Interviewer: The target is a cystatin domain-containing protein from Percomorphaceae fish, and the design is a 92-residue minibinder.

Target sequence: MMAVMRRTLLAVLLGILEASSLAVQGHQGRHVHMIPGAPSNVSLNDRRLHQVVLTTAYTYNNQSNDAFLFRPSSVHRAQRQIVKGLRYIIDLDVSRTVCRKRVPIPDLSQCEFQPEGRLHQTFRCHTEVWFIPWTNQTTMQVFYCKDTESDVYSHK

Starting design: MLVFEKDNVKLTEELVEKLRRLFERFGMKLYQEPGDENQIVGKSLTKDPDKEIIVLVDVRDDGRLVAWVKGNEKDPHVQRLFQEIIEVIDAA

The predicted pose of the binder on its target:
């Protein structure tokens, strides 16, 4: 009788400890921490990231004298910083499409990329965009692109 | 800044409404772009820059929710806001 009760109590205590361990394991998926105000990585499904990426392509096209429209082809790095709003810091590629710049289009994202060959062109762009959700203001603070295929050595 | 992360949390309309009411009790307003099911921003209504609070709640594509609270971390008001955000999200 006493030995059975002690075993039952131990099983209940072990069950409580296992439940406590499960509660701790349930909290493994949650973290509370403090970080500096430095940028942190942005999920690729972030809706504002998509808008910033498209805005970058439109900005490039507006400044370009190319006969064709460029559009985003890849995102290499995306960060966000909380600084009196949300500052997006993005490294991306824009690549030439088959859509002509002078032809009205409904949606840049529908333009097929140029196939590999003489018309294929990719630029690596860096953009830093400040978005203020409570005023709905967007400011492009930094924007520049360079040719990823540019090689000064190719012509010596 | 104070950061809370939790796996497998959706930013449902119910959770957003609970956070909206919480923000209002703390003198803040919730902003969410129409159709954005994955992100909200809270902003303090005070015009005193020393008491400014910004909250970002974001759900990543892997289902991980992250909440950032930017403010004076030594202010008990900011610490209480953060703890209540955690409680609301943990109850979801």

How does the design sit?

Designer: Its first strand pairs backbone to backbone with the target from G29 to I35. Binder Y31, V41, I54 and L56 cover a largely nonpolar patch that includes target I82, L86, P133 and W134, while binder E33, D58 and D90 form salt bridges with target R48, R80 and R30, respectively. All structures and outcomes here are model predictions, not experimental results.

Interviewer: Each step is compared with the baseline, the best design so far. With W68R, on the fifth strand, is binding tightened or loosened?

Designer: Loosened, by the prediction. The tryptophan rests against target I82. Arginine keeps that contact and hydrogen-bonds to target S40, but brings a positive charge close to target R80. In this setting, repulsion may outweigh the new bond.

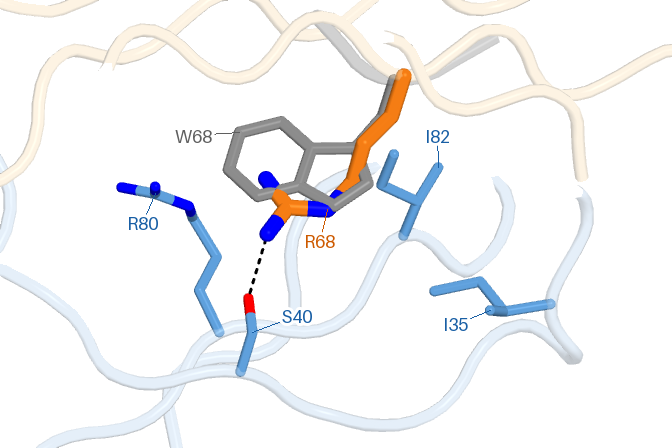
W68R near target I35, S40, R80 and I82, with the old side chain gray, the new one orange and target residues blue. These views use one predicted model apiece and draw its polar contacts as dashes; some don't hold up in repeat predictions, and the text doesn't count them.

Interviewer: Does L2K, on the first strand, make a better or a worse binder?

Designer: Neither; it is predicted to be comparable, so leucine stays. Both residues lie against target M34, lysine presumably using its hydrocarbon stem in place of leucine.

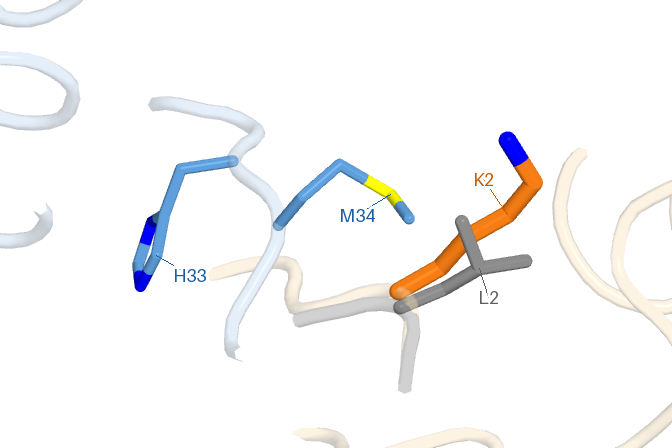
L2K beside target H33 and M34.

Interviewer: Would the loop swap D61S leave binding unaffected?

Designer: No, predicted binding rises. Aspartate leans on target N45, whereas serine's backbone hydrogen-bonds to target S43. Elsewhere, binder E52 gains a salt bridge with target K84, so the benefit may be partly indirect. D61S enters the baseline.

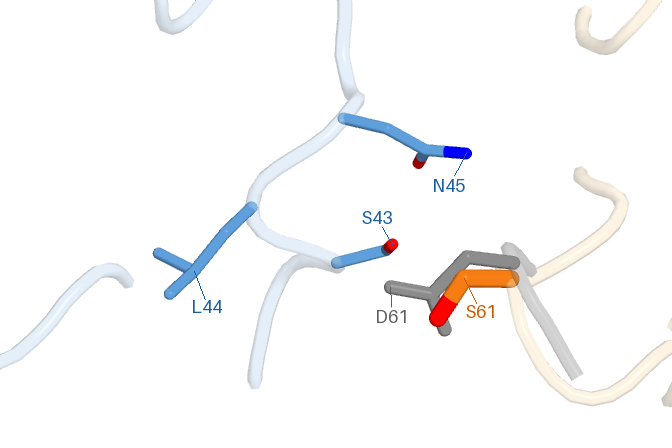
D61S with target S43, L44 and N45.

Interviewer: Does L2A tighten or loosen binding?

Designer: It loosens it greatly in the model, which finds no reliable placement for the binder. Leucine and lysine both reach target M34; alanine's lone methyl may be too short to support this end of the strand.

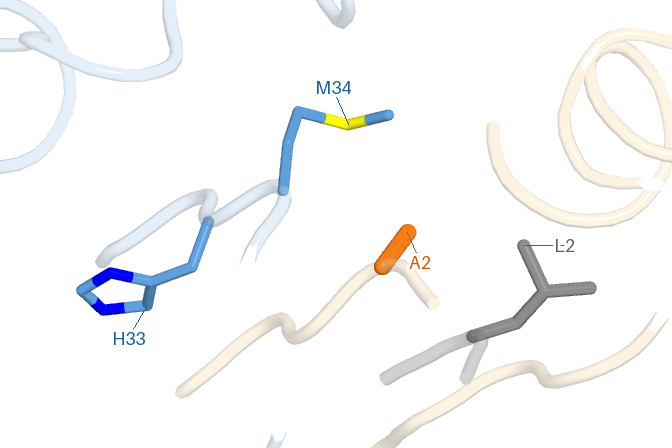
L2A next to target H33 and M34.

Interviewer: Is the binder better or worse with D90Q, on the second helix?

Designer: Much worse, as predicted, with no trustworthy bound arrangement. The aspartate touches target R30 and forms a salt bridge with it. Neutral glutamine cannot supply that attraction, a plausible cause.

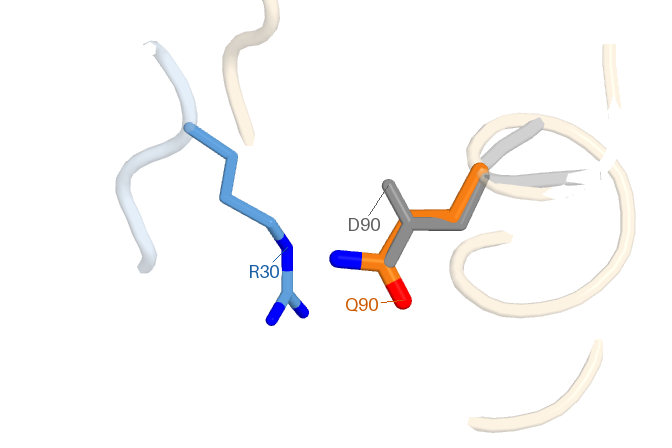
D90Q near target R30, with the variant laid onto the earlier design's pose.

Interviewer: Is binding unchanged by K43H/R60Q, on the third and fourth strands?

Designer: No, it is expected to rise, and both swaps are kept. Histidine sits against target W134, as lysine does. Arginine at 60 rests on target S43, while glutamine only grazes S43 and R80. Shedding positive charge may suit an arginine-rich surface, but neither swap can be credited alone.

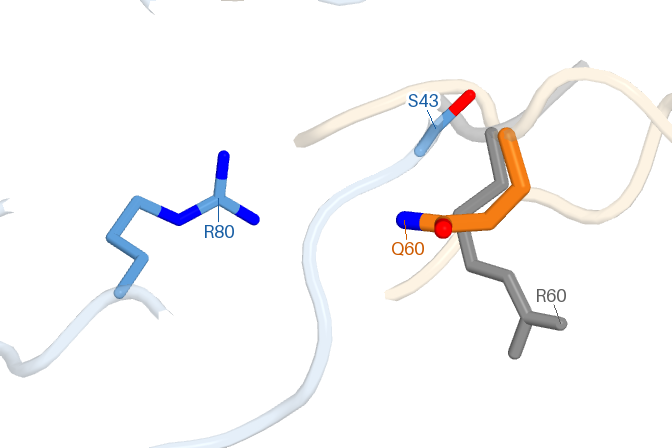
R60Q with target S43 and R80.

Interviewer: And H43K/Q60K: tighter or looser?

Designer: Looser, the model suggests, so the baseline stands. Position 43 still touches target W134. Lysine at 60 hydrogen-bonds to the backbone of target N41 but puts its charge near R80, and binder Y31 loses target P133. This again suggests positive charge is unwelcome at one or both positions.

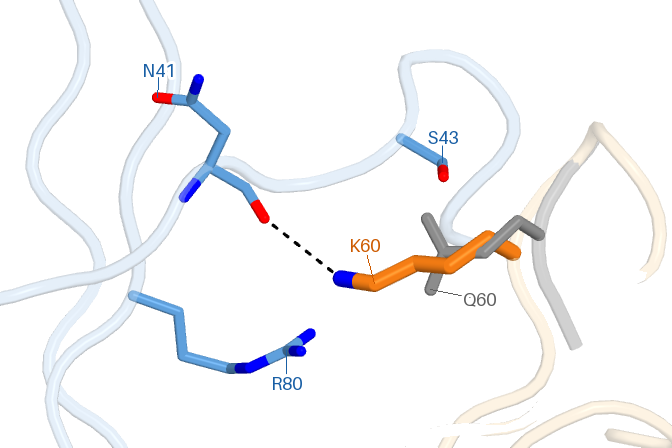
Q60K among target N41, S43 and R80.

Interviewer: Does N38Y/S61D/W68R give a better or a worse binder?

Designer: A better one, by prediction, and all three carry forward. In a loop, asparagine 38 has no lasting contact, whereas tyrosine lies on target S43 and N45 and hydrogen-bonds to N45. Aspartate 61, like serine, bonds to target S43, and adds a bond to the L44 backbone. Arginine 68 keeps target I82 and bonds to S40, now without close repulsion from R80. I cannot divide the credit, but a swap that hurts alone can belong to a favorable combination.

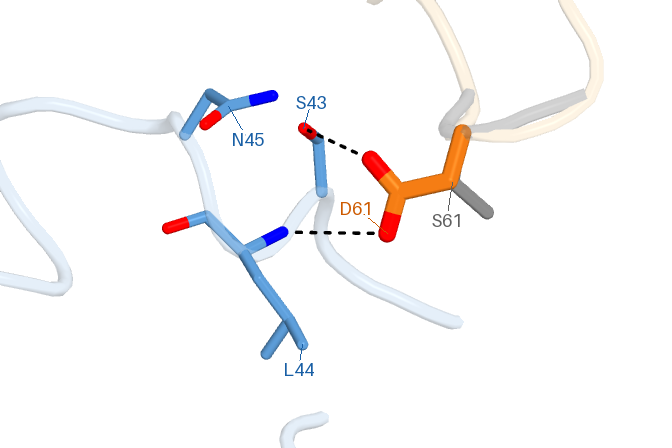
S61D with target S43, L44 and N45, the old binder laid onto the new pose.

Interviewer: Would E52Y, in a loop, leave binding as it is?

Designer: No, computed binding drops sharply. Glutamate forms a salt bridge with target K84; tyrosine merely lies against it. Binder R68 also ends up near target R80. Surface contact seems a poor substitute for the charge pair.

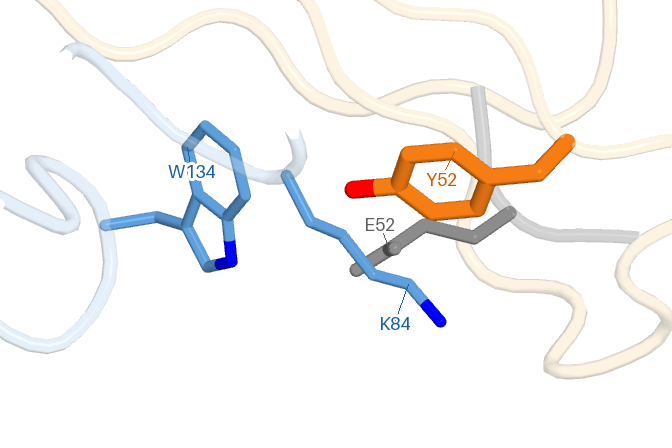
E52Y near target K84 and W134.

Interviewer: With L56D, on the fourth strand, does binding tighten or loosen?

Designer: It is predicted to loosen. Leucine nestles against target R80 and I82. Aspartate still touches I82 and gains a salt bridge with R80, but binder Q39 loses hydrogen bonds to target D46 and Y88. Stripping water from a charge beside a nonpolar patch may cost more than the bridge repays.

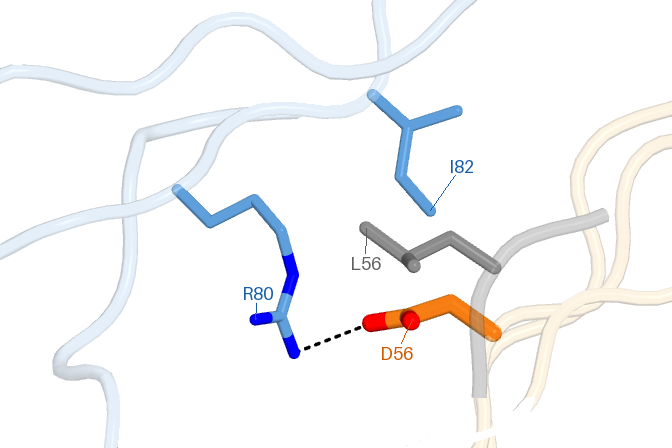
L56D against target R80 and I82.

Interviewer: Better or worse with D7F/Y38R/L56I?

Designer: Far worse in the model. On the first strand, phenylalanine keeps the aspartate's backbone pairing with target G29. Isoleucine retains target R80 and I82 and adds L86. Arginine 38 only brushes target S43 and N45, losing tyrosine's snug contact and hydrogen bond. That loss is a suspect, but the swaps are not separated.

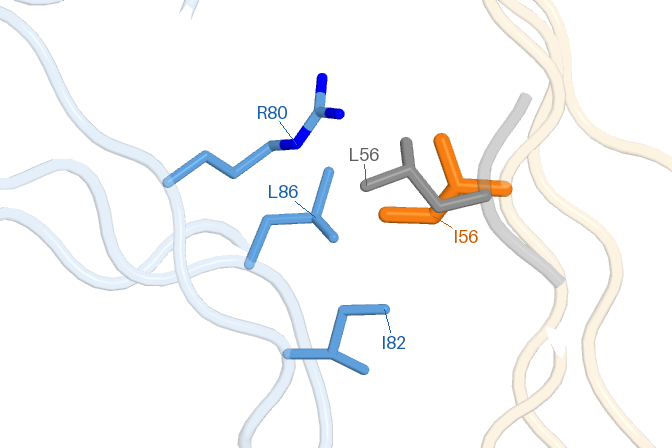
L56I with target R80, I82 and L86.

Interviewer: Is binding indifferent to R68E?

Designer: No, it is expected to fall steeply. Glutamate still touches target I82 but loses the bond to S40 and forms no salt bridge with R80. Binder Y38 also loses its bond to target N45. Since tryptophan manages without the S40 bond, the negative charge or the wider disturbance may matter more.

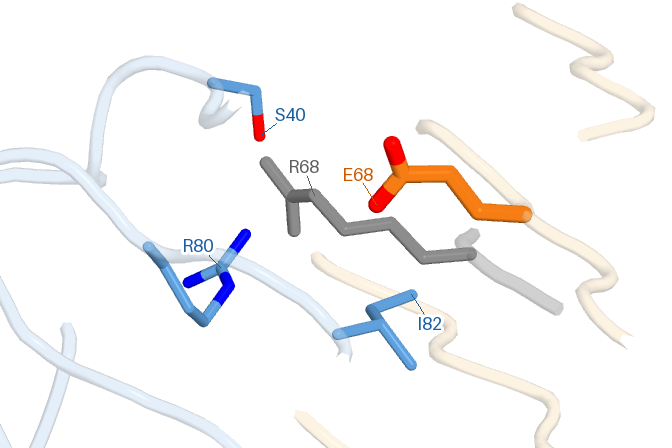
R68E near target S40, R80 and I82.

Interviewer: Does F4M, on the first strand, tighten or loosen things?

Designer: Seemingly neither, in the prediction, and phenylalanine stays. Both side chains cover target R30 and V32, so a flexible nonpolar chain appears to serve as well as a ring.

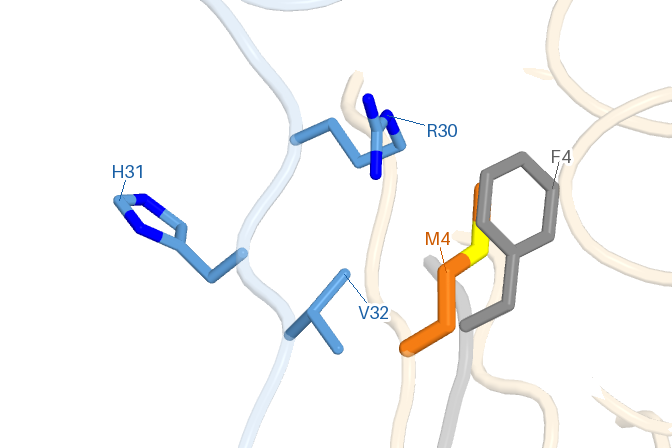
F4M alongside target R30, H31 and V32.

Interviewer: Does L56W make the binder better or worse?

Designer: Predicted to be much worse. Tryptophan keeps target I82 and bonds to the G85 backbone, but gives up R80. The binder shifts, and its M1 loses backbone pairing with target I35. The large ring probably does not fit leucine's space.

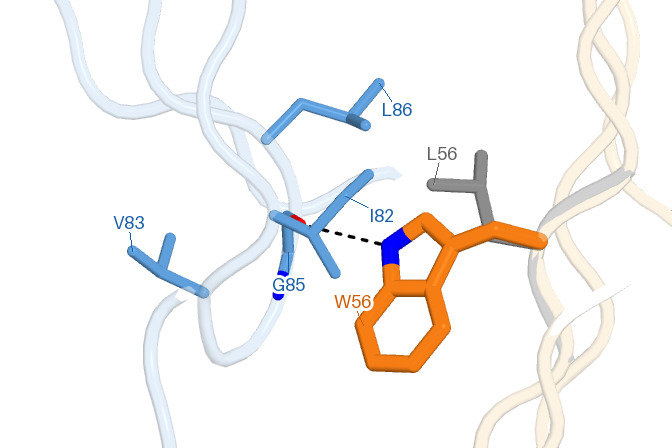
L56W with target I82, V83, G85 and L86, the old binder laid onto the new pose.

Interviewer: Would D7E leave binding unaffected?

Designer: Yes, essentially, as modelled, and it is not adopted. Glutamate loses aspartate's pairing with target G29, and some contacts at the strand's other end go too. The contacts do not explain why this costs so little.

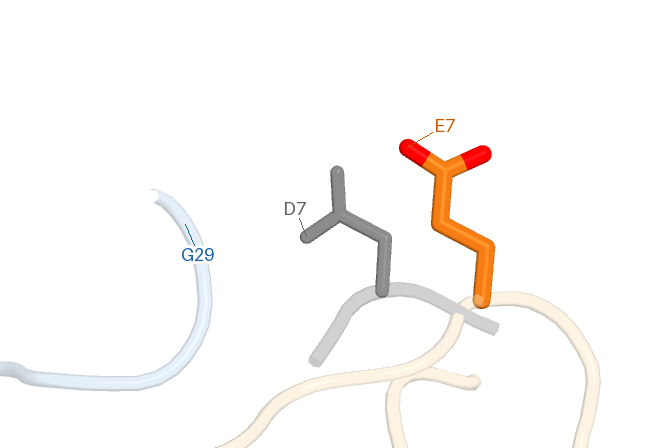
D7E beside target G29.

Interviewer: With Y31M/I54K, on the second and fourth strands, is binding tighter or looser?

Designer: Far looser by prediction, and no dependable pose emerges. Tyrosine covers target P133 and W134, while isoleucine contacts I82, K84 and W134. The pair removes a ring and puts a positive charge on a greasy patch beside target K84. Either could be responsible.

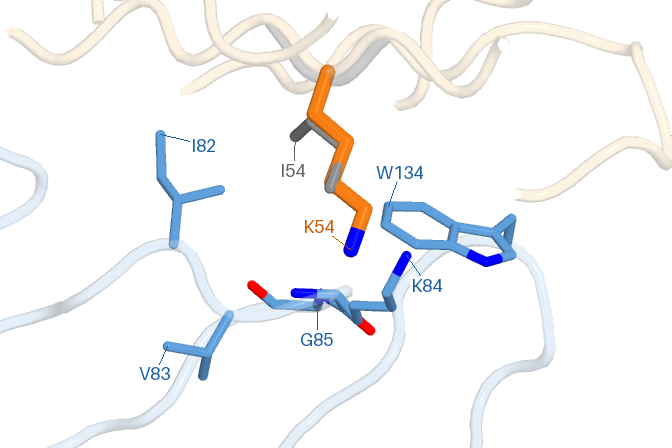
I54K near target I82, V83, K84, G85 and W134, with the variant laid onto the earlier design's pose.

Interviewer: Is Q39T, on the third strand, a change for better or worse?

Designer: For the better, the model indicates, and it joins the baseline. Threonine keeps glutamine's hydrogen bonds to target D46 and R80 and its packing against R80, but drops the bond to Y88. Binder D7 also lets go of target G29. The contacts do not explain the gain; perhaps threonine, which favors strands, holds the bonds with less flexibility to lose.

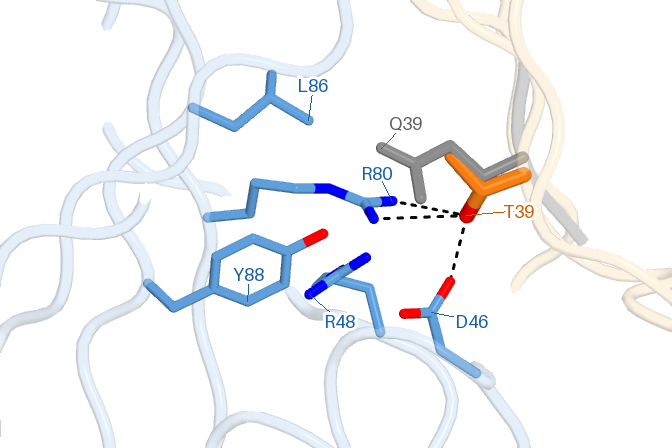
Q39T among target D46, R48, R80, L86 and Y88.

Interviewer: Does R64S, on the fifth strand, leave binding unchanged?

Designer: Yes, predicted binding is about the same, and arginine stays. Neither side chain holds a stable contact with the target here, which probably accounts for it.

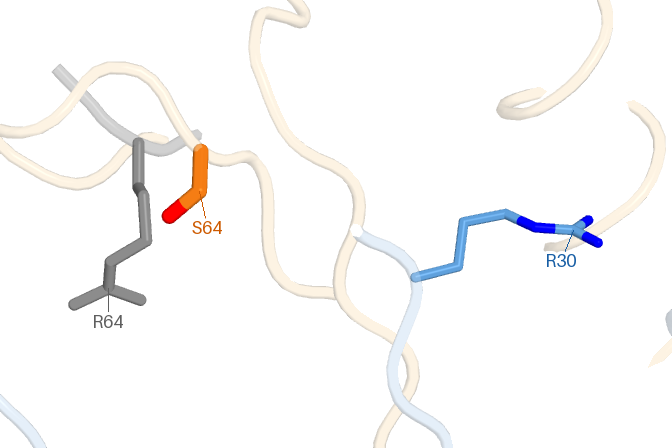
R64S with target R30.

Interviewer: Which design comes out best overall?

Designer: The one carrying N38Y/Q39T/K43H/R60Q/W68R, with position 61 back at aspartate. It is predicted to bind far better than the start, with a confidently modelled interface.

Final design: MLVFEKDNVKLTEELVEKLRRLFERFGMKLYQEPGDEYTIVGHSLTKDPDKEIIVLVDVQDDGRLVARVKGNEKDPHVQRLFQEIIEVIDAA

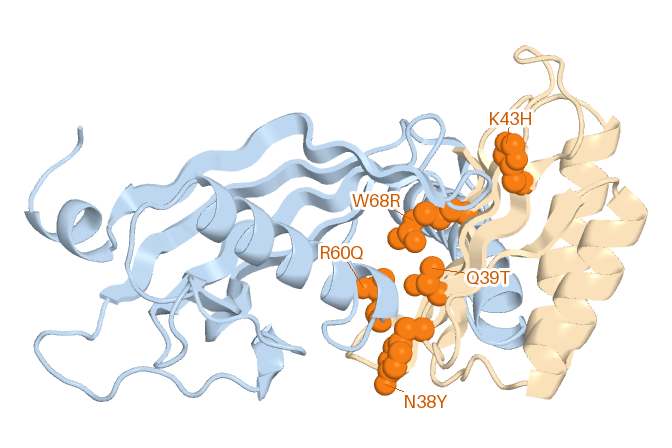
The whole final complex, with the target pale blue, the binder pale orange and side chains that differ from the start as orange spheres.

Interviewer: What does this target want from a binder?

Designer: The predictions favor an edge strand pairing with target H33 and I35, with a long side chain at binder position 2 and a sizable nonpolar one at 4. They favor keeping binder Y31, V41 and I54 over the patch around target W134, and a medium-sized nonpolar residue at 56 against I82.

Around that core, they favor acidic residues at binder 52 and 90, for target K84 and R30, and a compact hydrogen-bonding residue at 39, for target D46 and R80. Binder Y38, D61 and R68 are favored as a group along target S40 to N45, as is H43 together with Q60. Positions 7 and 64 tolerate the single swaps tried.

The predictions argue against alanine at 2, an acid or a bulky ring at 56, glutamate at 68, and positive charge crowding target R80. A new hydrogen bond or salt bridge is not enough by itself, since several swaps gain one and still weaken predicted binding.